Engineer: What surface does this nanobody cover on its target, the regulatory protein Spx from Burkholderiales? These are the sequences.

Target: MWLRYHASMIHVFGIPNCETVKKARAWLEAHGVAYTFHDFKKQGVPTERLDAWLAALGWEALLNRRGTTWRQLDDATRAGVTDGASARALMLAKPSVIRRPVVDWGDRITAGFDPDDWARHATRR

Starting nanobody: QLQLVESGGGLVQAGGSMRLSCAASRNIILYLVGWHRQAPGKQRELVAKIWFKAASYADSVKGRFTISRDNTKNTVYLQMNSLKVEDTAVYYCAATSVATGKKYWGQGTQVTVSS

Computed backbone of the complex, before any changes:
Amino acid sequence: MWLRYHASMIHVFGIPNCETVKKARAWLEAHGVAYTFHDFKKQGVPTERLDAWLAALGWEALLNRRGTTWRQLDDATRAGVTDGASARALMLAKPSVIRRPVVDWGDRITAGFDPDDWARHATRR
Amino acid sequence: QLQLVESGGGLVQAGGSMRLSCAASRNIILYLVGWHRQAPGKQRELVAKIWFKAASYADSVKGRFTISRDNTKNTVYLQMNSLKVEDTAVYYCAATSVATGKKYWGQGTQVTVSS
């Protein structure tokens, strides 16, 4: 199986009680995809990985502005997120503003759960 | 764990200028930093706050006061221009951890504006 040949581990990052993360993990399990899970709240945000995610996706794509955490920020804090450096600082301080899950497929990084995209990606592998 | 020390207060004539400094004992990049003031017999009120380049001000000081930060010196400043007698107060530096919400206060510096 070509999946066994790609022995590099798929890494899923997020918060386990987030609905989108639950759906994403259920999708992976239903499709027989082995993965590790990294809990932002217990383990923090790994700094080197965050830098890779920002480089791959851009800070705007990685920032979740729809969630409660973003809305509850002080207005000066929210207004101060205007570039990669300010977004990175906020993401380290408040991991819940990171769009979840972040998935490192080895050859690609994604943020959020898109089952149609994931299905196309898995069939090419 | 975070210590804040204000300086720069004193006596100034109305219409004058003064700059306050707030020196932090460690890096404050992940802190929302602000200045508050308390006049005799009044409640402590927010004057200005800053995160990265974004600052906001109380209506009573807009256009006269400017908050700024120098992260290399772990210091936040309050430039106060066109001072009024009503600006007389003890001025406090406060830093709130964006991560935890914990708030730290300095000891305060007196600003007295004479007519």
């Amino acid at each position: 199986m070509w999946l066994r040949y790609h022995a590099s581990m798929i890494h899923v990052f997020g918060i386990p009680n987030c609905e989108t993360v639950k759906k994403a993990r259920a999708w992976l399990e239903a499709h027989g995809v082995a993965y590790t899970f990294h809990d932002f709240k217990k383990q923090g945000v790994p700094t080197e990985r965050l830098d890779a995610w920002l480089a791959a996706l851009g800070w705007e794509a990685l920032l979740n502005r729809r969630g409660t955490t973003w809305r509850q920020l002080d207005d000066a804090t929210r207004a101060g997120v205007t570039d990669g450096a300010s977004a990175r600082a906020l993401m380290l301080a408040k991991p819940s503003v990171i769009r979840r899950p972040v998935v490192d497929w080895g050859d690609r990084i994604t943020a959020g759960f898109d089952p149609d995209d994931w299905a196309r990606h898995a069939t090419r592998r | 764990q975070l210590q804040l020390v204000e300086s720069g207060g004193g006596l100034v004539q109305a219409g004058g200028s003064m700059r306050l400094s707030c020196a932090a004992s460690r890096n404050i990049i992940l802190y929302l930093v602000g200045w508050h003031r308390q006049a005799p017999g009044k409640q402590r009120e927010l004057v200005a706050k800053i995160w990265f380049k974004a600052a906001s001000y109380a209506d009573s000081v807009k256009g006269r006061f400017t908050i700024s930060r120098d992260n290399t010196k772990n210091t936040v400043y309050l430039q106060m221009n066109s001072l009024k007698v009503e600006d007389t107060a003890v001025y406090y530096c406060a830093a709130t951890s964006v991560a935890t919400g914990k708030k730290y206060w300095g000891q305060g510096t007196q600003v007295t504006v004479s007519s």

Analyst: It covers two short, alanine-rich helices, with the target's acidic Asp74 and Asp75 at one edge. All structures and binding effects here are computed estimates that experiments would need to confirm. Numbering runs sequentially along each chain, without an antibody scheme, and each design is compared with its parent, the best so far.

Engineer: Is the Val98Leu variant, altered in CDR3, a stronger binder?

Analyst: No, it is predicted to bind about as well, so the parent stays. Valine touches the target's Thr77 and Ala93. Leucine keeps Thr77 and trades Ala93 for a backbone hydrogen bond to Lys94, apparently an even exchange.

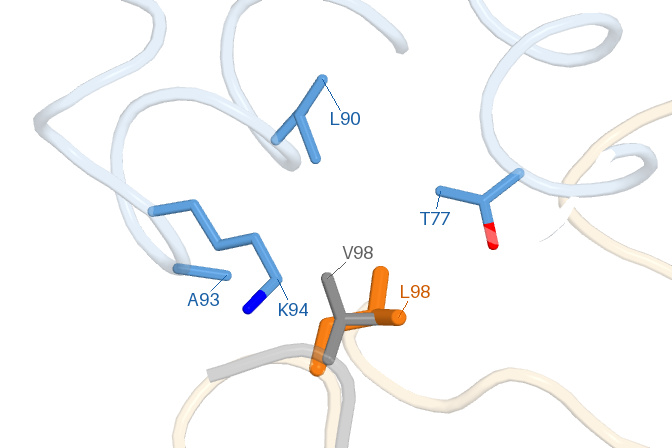
Val98Leu beside Thr77, Leu90, Ala93 and Lys94, with the old side chain gray, the new one orange and target residues blue. Throughout, dashed lines are the polar contacts of just the one model drawn; only those that persist from model to model count as bonds in the text.

Engineer: If a design with Leu30Glu in CDR1 and Trp51Asn in CDR2 were built, would it beat the parent?

Analyst: Probably not; it is predicted to fall far short. Leu30 rests on the target's Ala89, and Trp51 spans Thr77, Gly80 and Ala89. The variant has no reliable placement. Polar replacements may cover these small residues poorly, though neither swap can be blamed alone.

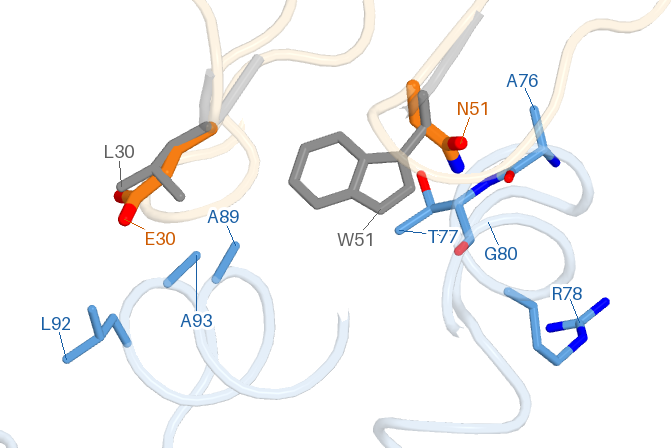
Leu30Glu and Trp51Asn laid onto the parent's pose, near target Thr77, Gly80 and Ala89.

Engineer: Phe52Leu in CDR2 with Ala99Ser in CDR3: keep or toss?

Analyst: Toss; computed binding worsens sharply. Phe52 lies across the target's Ala85, Ser86 and Ala89, while Ala99 meets Ala93. The new contacts are uncertain, but losing a flat ring or adding a hydroxyl could each spoil this largely nonpolar fit.

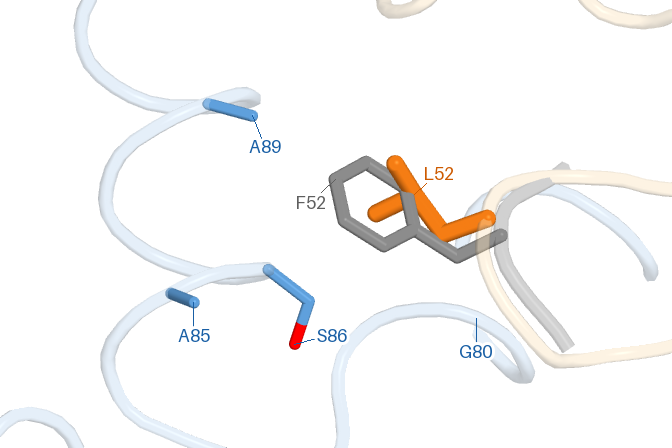
Phe52Leu beside target Gly80, Ala85, Ser86 and Ala89.

Engineer: Does Val98Asp reduce the binder's hold?

Analyst: Yes, the predicted hold is greatly reduced, and no clear binding arrangement emerges. Valine sits against the target's Thr77 and Ala93, where a carboxylate would probably shed water without adequate compensation.

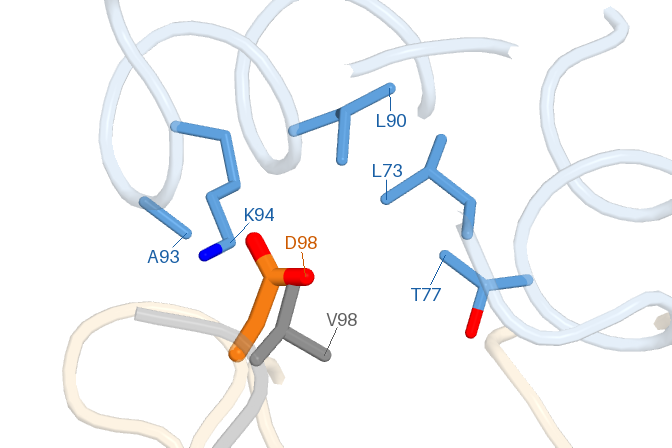
Val98Asp overlaid on the parent's pose, among target Thr77, Leu90, Ala93 and Lys94.

Engineer: Does Leu32Asn, in CDR1, make a stronger binder?

Analyst: No, a much weaker one in the predictions. Leu32 leans on the target's Asp74. Asparagine might seem a natural partner for an aspartate, but the variant finds no convincing fit, suggesting that leucine's nonpolar bulk matters here.

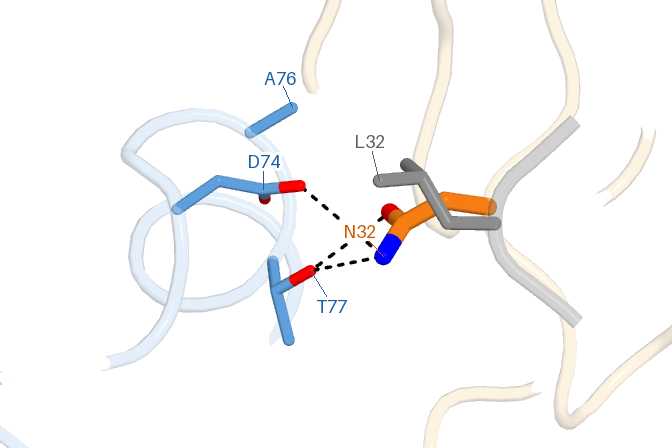
Leu32Asn near target Asp74, Ala76 and Thr77.

Engineer: Would a design combining Ser56Tyr in CDR2 with Val98Asn beat the parent?

Analyst: Probably not; it is expected to trail badly. Ser56 only grazes the target's Asp75, whereas Val98 contacts Thr77 and Ala93. Where the replacements sit is unresolved. Polarity at 98 is a suspect, given the aspartate result, but tyrosine could also contribute.

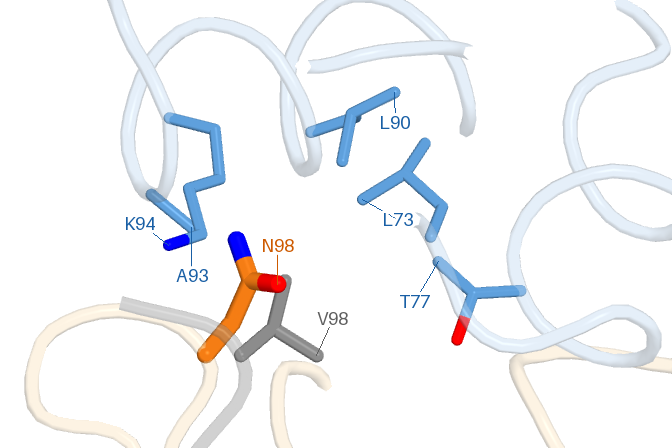
Val98Asn laid onto the parent's pose, near target Thr77, Leu90 and Ala93.

Engineer: Trp51Phe: keep or toss, for binding?

Analyst: Keep; predicted binding improves, making this the parent. The smaller ring retains the target's Thr77 but gives up Gly80 and Ala89. The binder's Phe52 picks up Gly80 and leaves Ala85, while its Val98 loses Ala93. The neighboring rings may fit together more comfortably, though the contacts alone don't explain the gain.

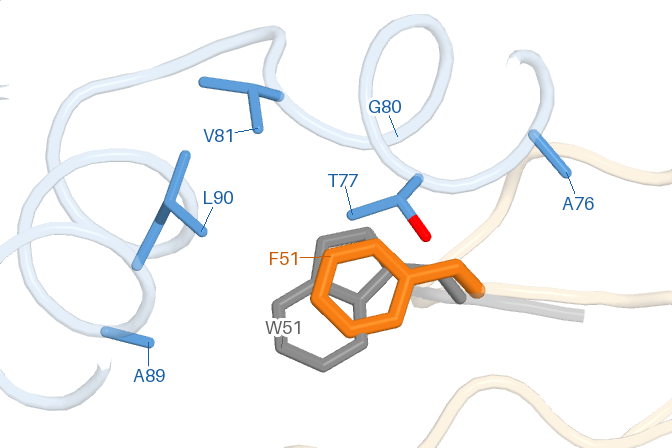
Trp51Phe beside target Thr77, Gly80 and Ala89.

Engineer: Do Leu32Ile and Phe51Trp together loosen the hold?

Analyst: Yes, the modelled hold is reduced. Isoleucine still meets the target's Asp74, and tryptophan reaches Thr77 and Gly80. Elsewhere in the binder, Lys49 stops packing against Asp74, Phe52 leaves Gly80, and Val98 trades Thr77 for Ala93. Undoing the previous swap plausibly costs something, but isoleucine's share is unknown.

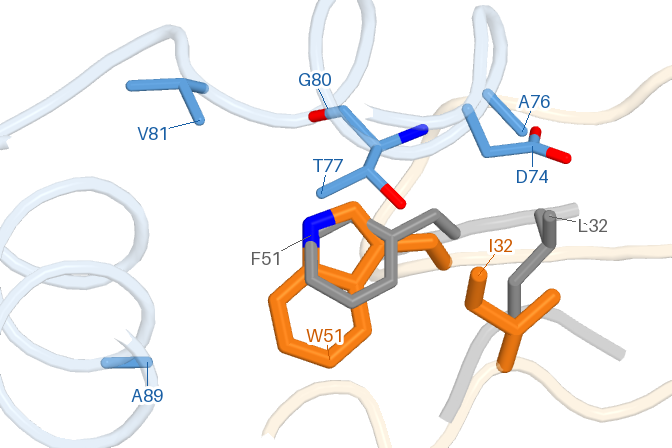
Leu32Ile and Phe51Trp near target Asp74, Thr77 and Gly80.

Engineer: Is the design with Phe51Leu and Ala99Ser a stronger binder?

Analyst: No, it is computed to be far weaker. The parent's Phe51 and Ala99 touch the target's Thr77 and Ala93 respectively; their replacements cannot be placed reliably. Both designs containing Ala99Ser also remove an aromatic ring, so the causes remain entangled.

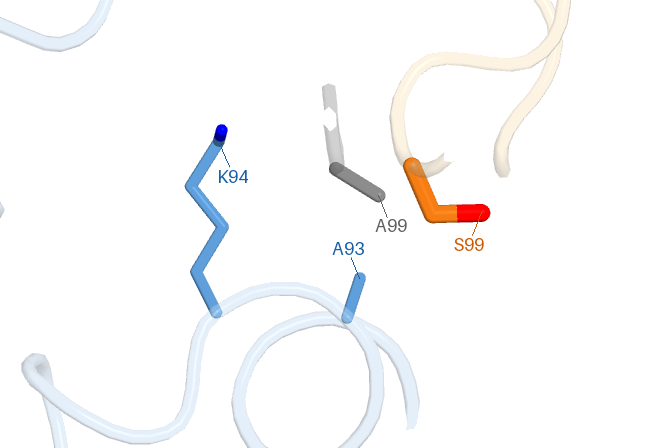
Ala99Ser beside target Ala93 and Lys94.

Engineer: Assuming Leu32Tyr were built, would it outbind the parent?

Analyst: Probably not; its predicted binding is much poorer. Leucine's contact with the target's Asp74 gives way to an undetermined arrangement. Tyrosine may be too bulky, and together with asparagine it suggests a need for a medium-sized nonpolar side chain.

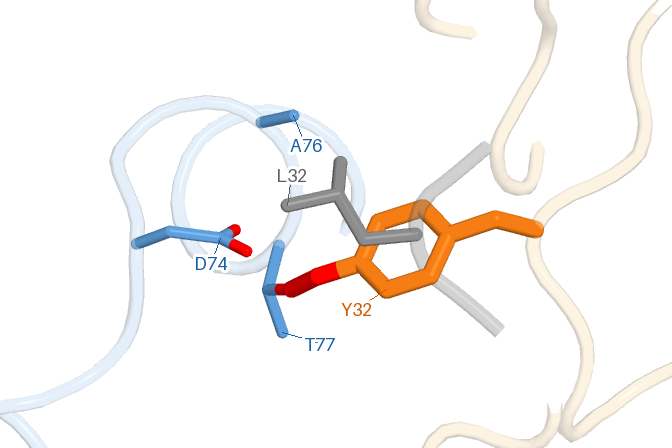
Leu32Tyr near target Asp74, Ala76 and Thr77.

Engineer: Phe51Lys with Val98Asp: keep or toss?

Analyst: Toss; expected binding drops steeply, with no well-defined complex. Both original side chains lie against the target's Thr77, so the swaps would probably bury charges at a snug contact. Val98Asp alone already fares badly, leaving lysine's effect unclear.

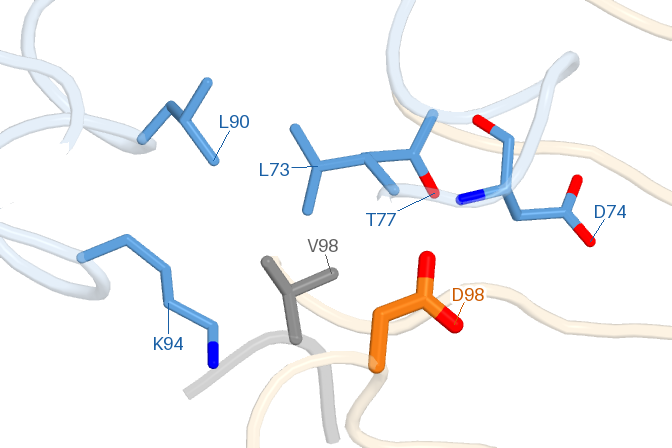
Val98Asp overlaid on the parent's pose, near target Asp74, Thr77 and Leu90.

Engineer: Does Phe51Pro with Ala99Asp weaken the grip?

Analyst: Yes, the predicted grip is far weaker, and the binder's position becomes uncertain. Proline removes the ring from the target's Thr77 and constrains the backbone, while aspartate brings charge to the contact with Ala93. Either could be responsible.

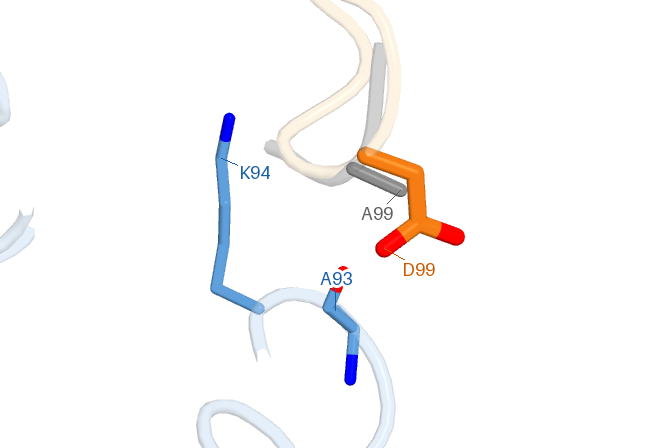
Ala99Asp laid onto the parent's pose, beside target Ala93 and Lys94.

Engineer: Do Leu30Lys and Val98Ile give a stronger binder?

Analyst: No, computed binding is about level, so neither carries forward. The binder shifts on the target: position 30 loses Ala89 without finding a steady partner, and position 98 moves from Thr77 to Ala85 and Ser86. That rearrangement may offset the loss, so it doesn't show that lysine suits the original site.

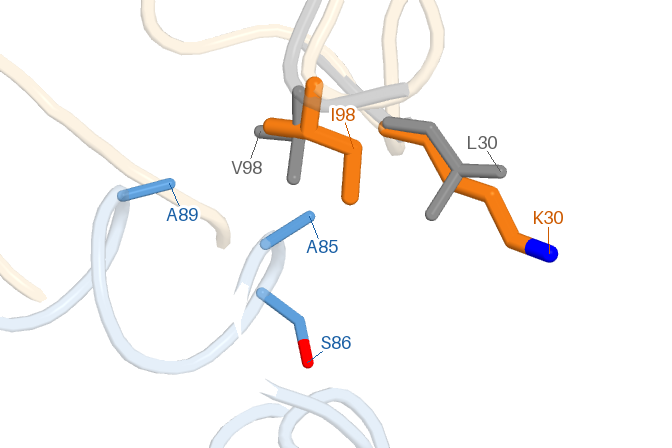
Leu30Lys and Val98Ile near target Ala85, Ser86 and Ala89, with the parent laid onto the new pose.

Engineer: Would Ser56Lys, if built, beat the parent?

Analyst: Most likely, yes; it is predicted to bind better and becomes the parent. Serine just brushes the target's Ala76, while lysine lies along Asp75 and Ala76. Its length probably supplies packing, and its positive charge may suit this acidic edge, although no salt bridge from it is evident.

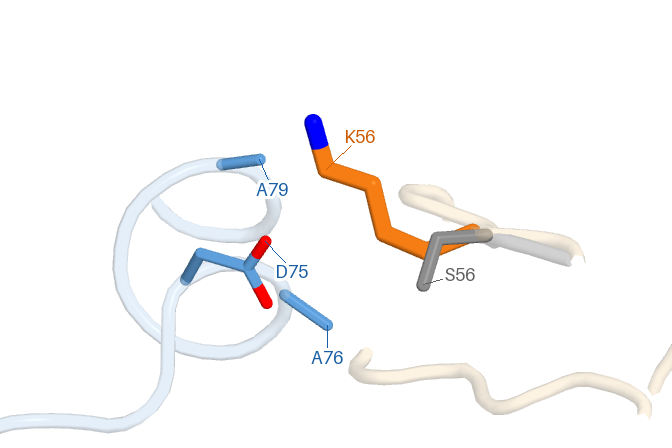
Ser56Lys beside target Asp75, Ala76 and Ala79.

Engineer: Leu30Phe plus Val98Leu: keep or toss?

Analyst: Keep both; modelled binding improves. Phe30 retains the target's Ala89 and extends to Leu92. Leu98 exchanges Thr77 for Ala93 and a backbone hydrogen bond to Lys94. The binder's Ile29 also gains Ala89, and its Phe52 moves from Gly80 to Ala85. Fuller coverage of that helix may explain the gain. Val98Leu alone is neutral in the starting design, but this parent differs, so credit stays with the pair.

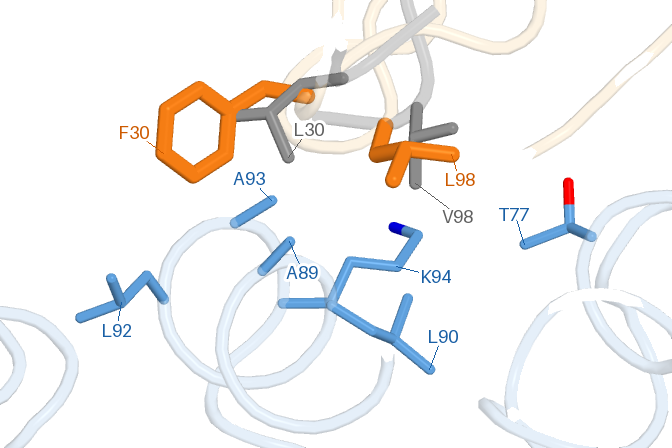
Leu30Phe and Val98Leu near target Ala89, Leu92, Ala93 and Lys94.

Engineer: Do Phe30Tyr and Val33Met, both in CDR1, reduce the hold?

Analyst: No, the predicted hold becomes firmer, and both carry forward. Tyrosine touches the target's Ala89 and Leu92 just as phenylalanine does, and position 33 has no consistent target contact before or after. The contacts don't reveal why this helps or which swap matters.

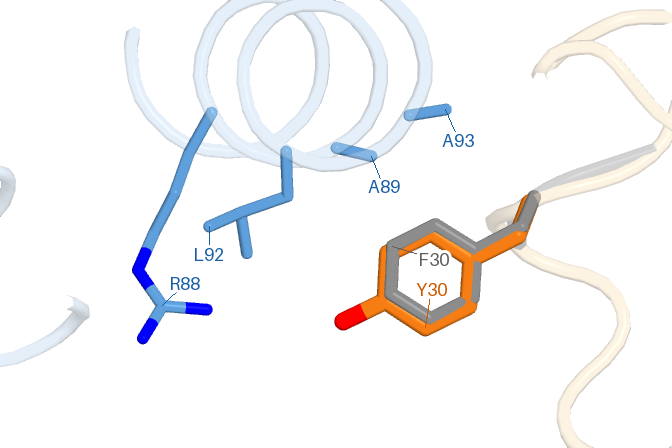
Phe30Tyr beside target Arg88, Ala89, Leu92 and Ala93.

Engineer: Is the design with Ala54Trp and Lys56His, both in CDR2, a stronger binder?

Analyst: No, it is expected to be far weaker and has no trustworthy bound position. Ala54 sits against the target's Ala79, where tryptophan may not fit. Histidine lacks lysine's reach along Asp75 and Ala76, and most of its charge. Either change could hurt.

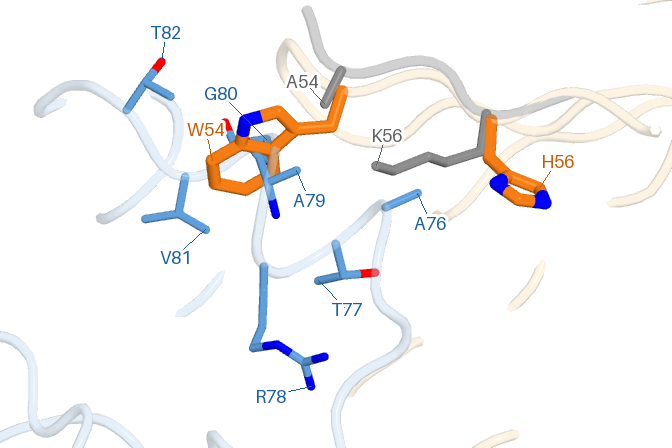
Ala54Trp and Lys56His overlaid on the parent's pose, near target Ala76, Ala79 and Gly80.

Engineer: Which design is best overall?

Analyst: The one carrying Leu30Tyr, Val33Met, Trp51Phe, Ser56Lys and Val98Leu. It is predicted to bind far better than the start, with a confidently modelled interface.

Its sequence: QLQLVESGGGLVQAGGSMRLSCAASRNIIYYLMGWHRQAPGKQRELVAKIFFKAAKYADSVKGRFTISRDNTKNTVYLQMNSLKVEDTAVYYCAATSLATGKKYWGQGTQVTVSS

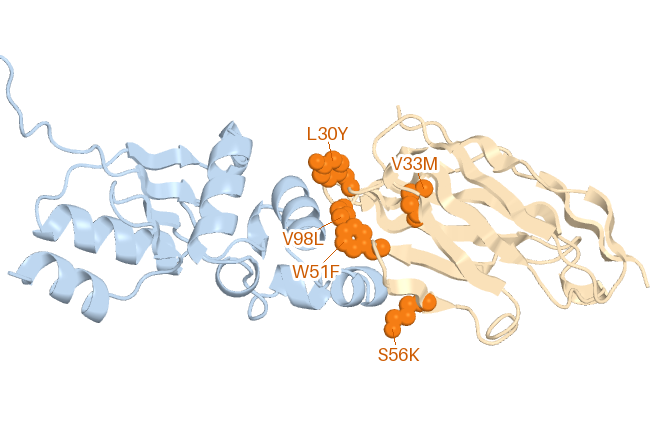
The whole final complex, with the target pale blue, the binder pale orange and side chains that differ from the start as orange spheres.

Engineer: What does this target want from a binder?

Analyst: The predictions favor rings and nonpolar side chains over its small helix residues. The binder's Phe51 covers Thr77 and Gly80 and is preferred to tryptophan. Its Phe52 covers Ala85, Ser86 and Ala89, while its Tyr30 reaches Ala89 and Leu92, with Ile29 alongside. Binder position 98 suits an aliphatic side chain, here leucine against Leu90 and Ala93, with a backbone hydrogen bond to Lys94.

At the acidic edge, they favor lysines and a leucine: the binder's Lys49 forms salt bridges with Asp74 and Asp75, its Lys56 lies along Asp75 and Ala76, and its Leu32 rests on Asp74.

They argue against aspartate at binder position 98 and asparagine or tyrosine at 32. More tentatively, because those swaps come in pairs, they favor keeping the small alanines at 54 and 99 and avoiding nonaromatic residues at 51 and 52.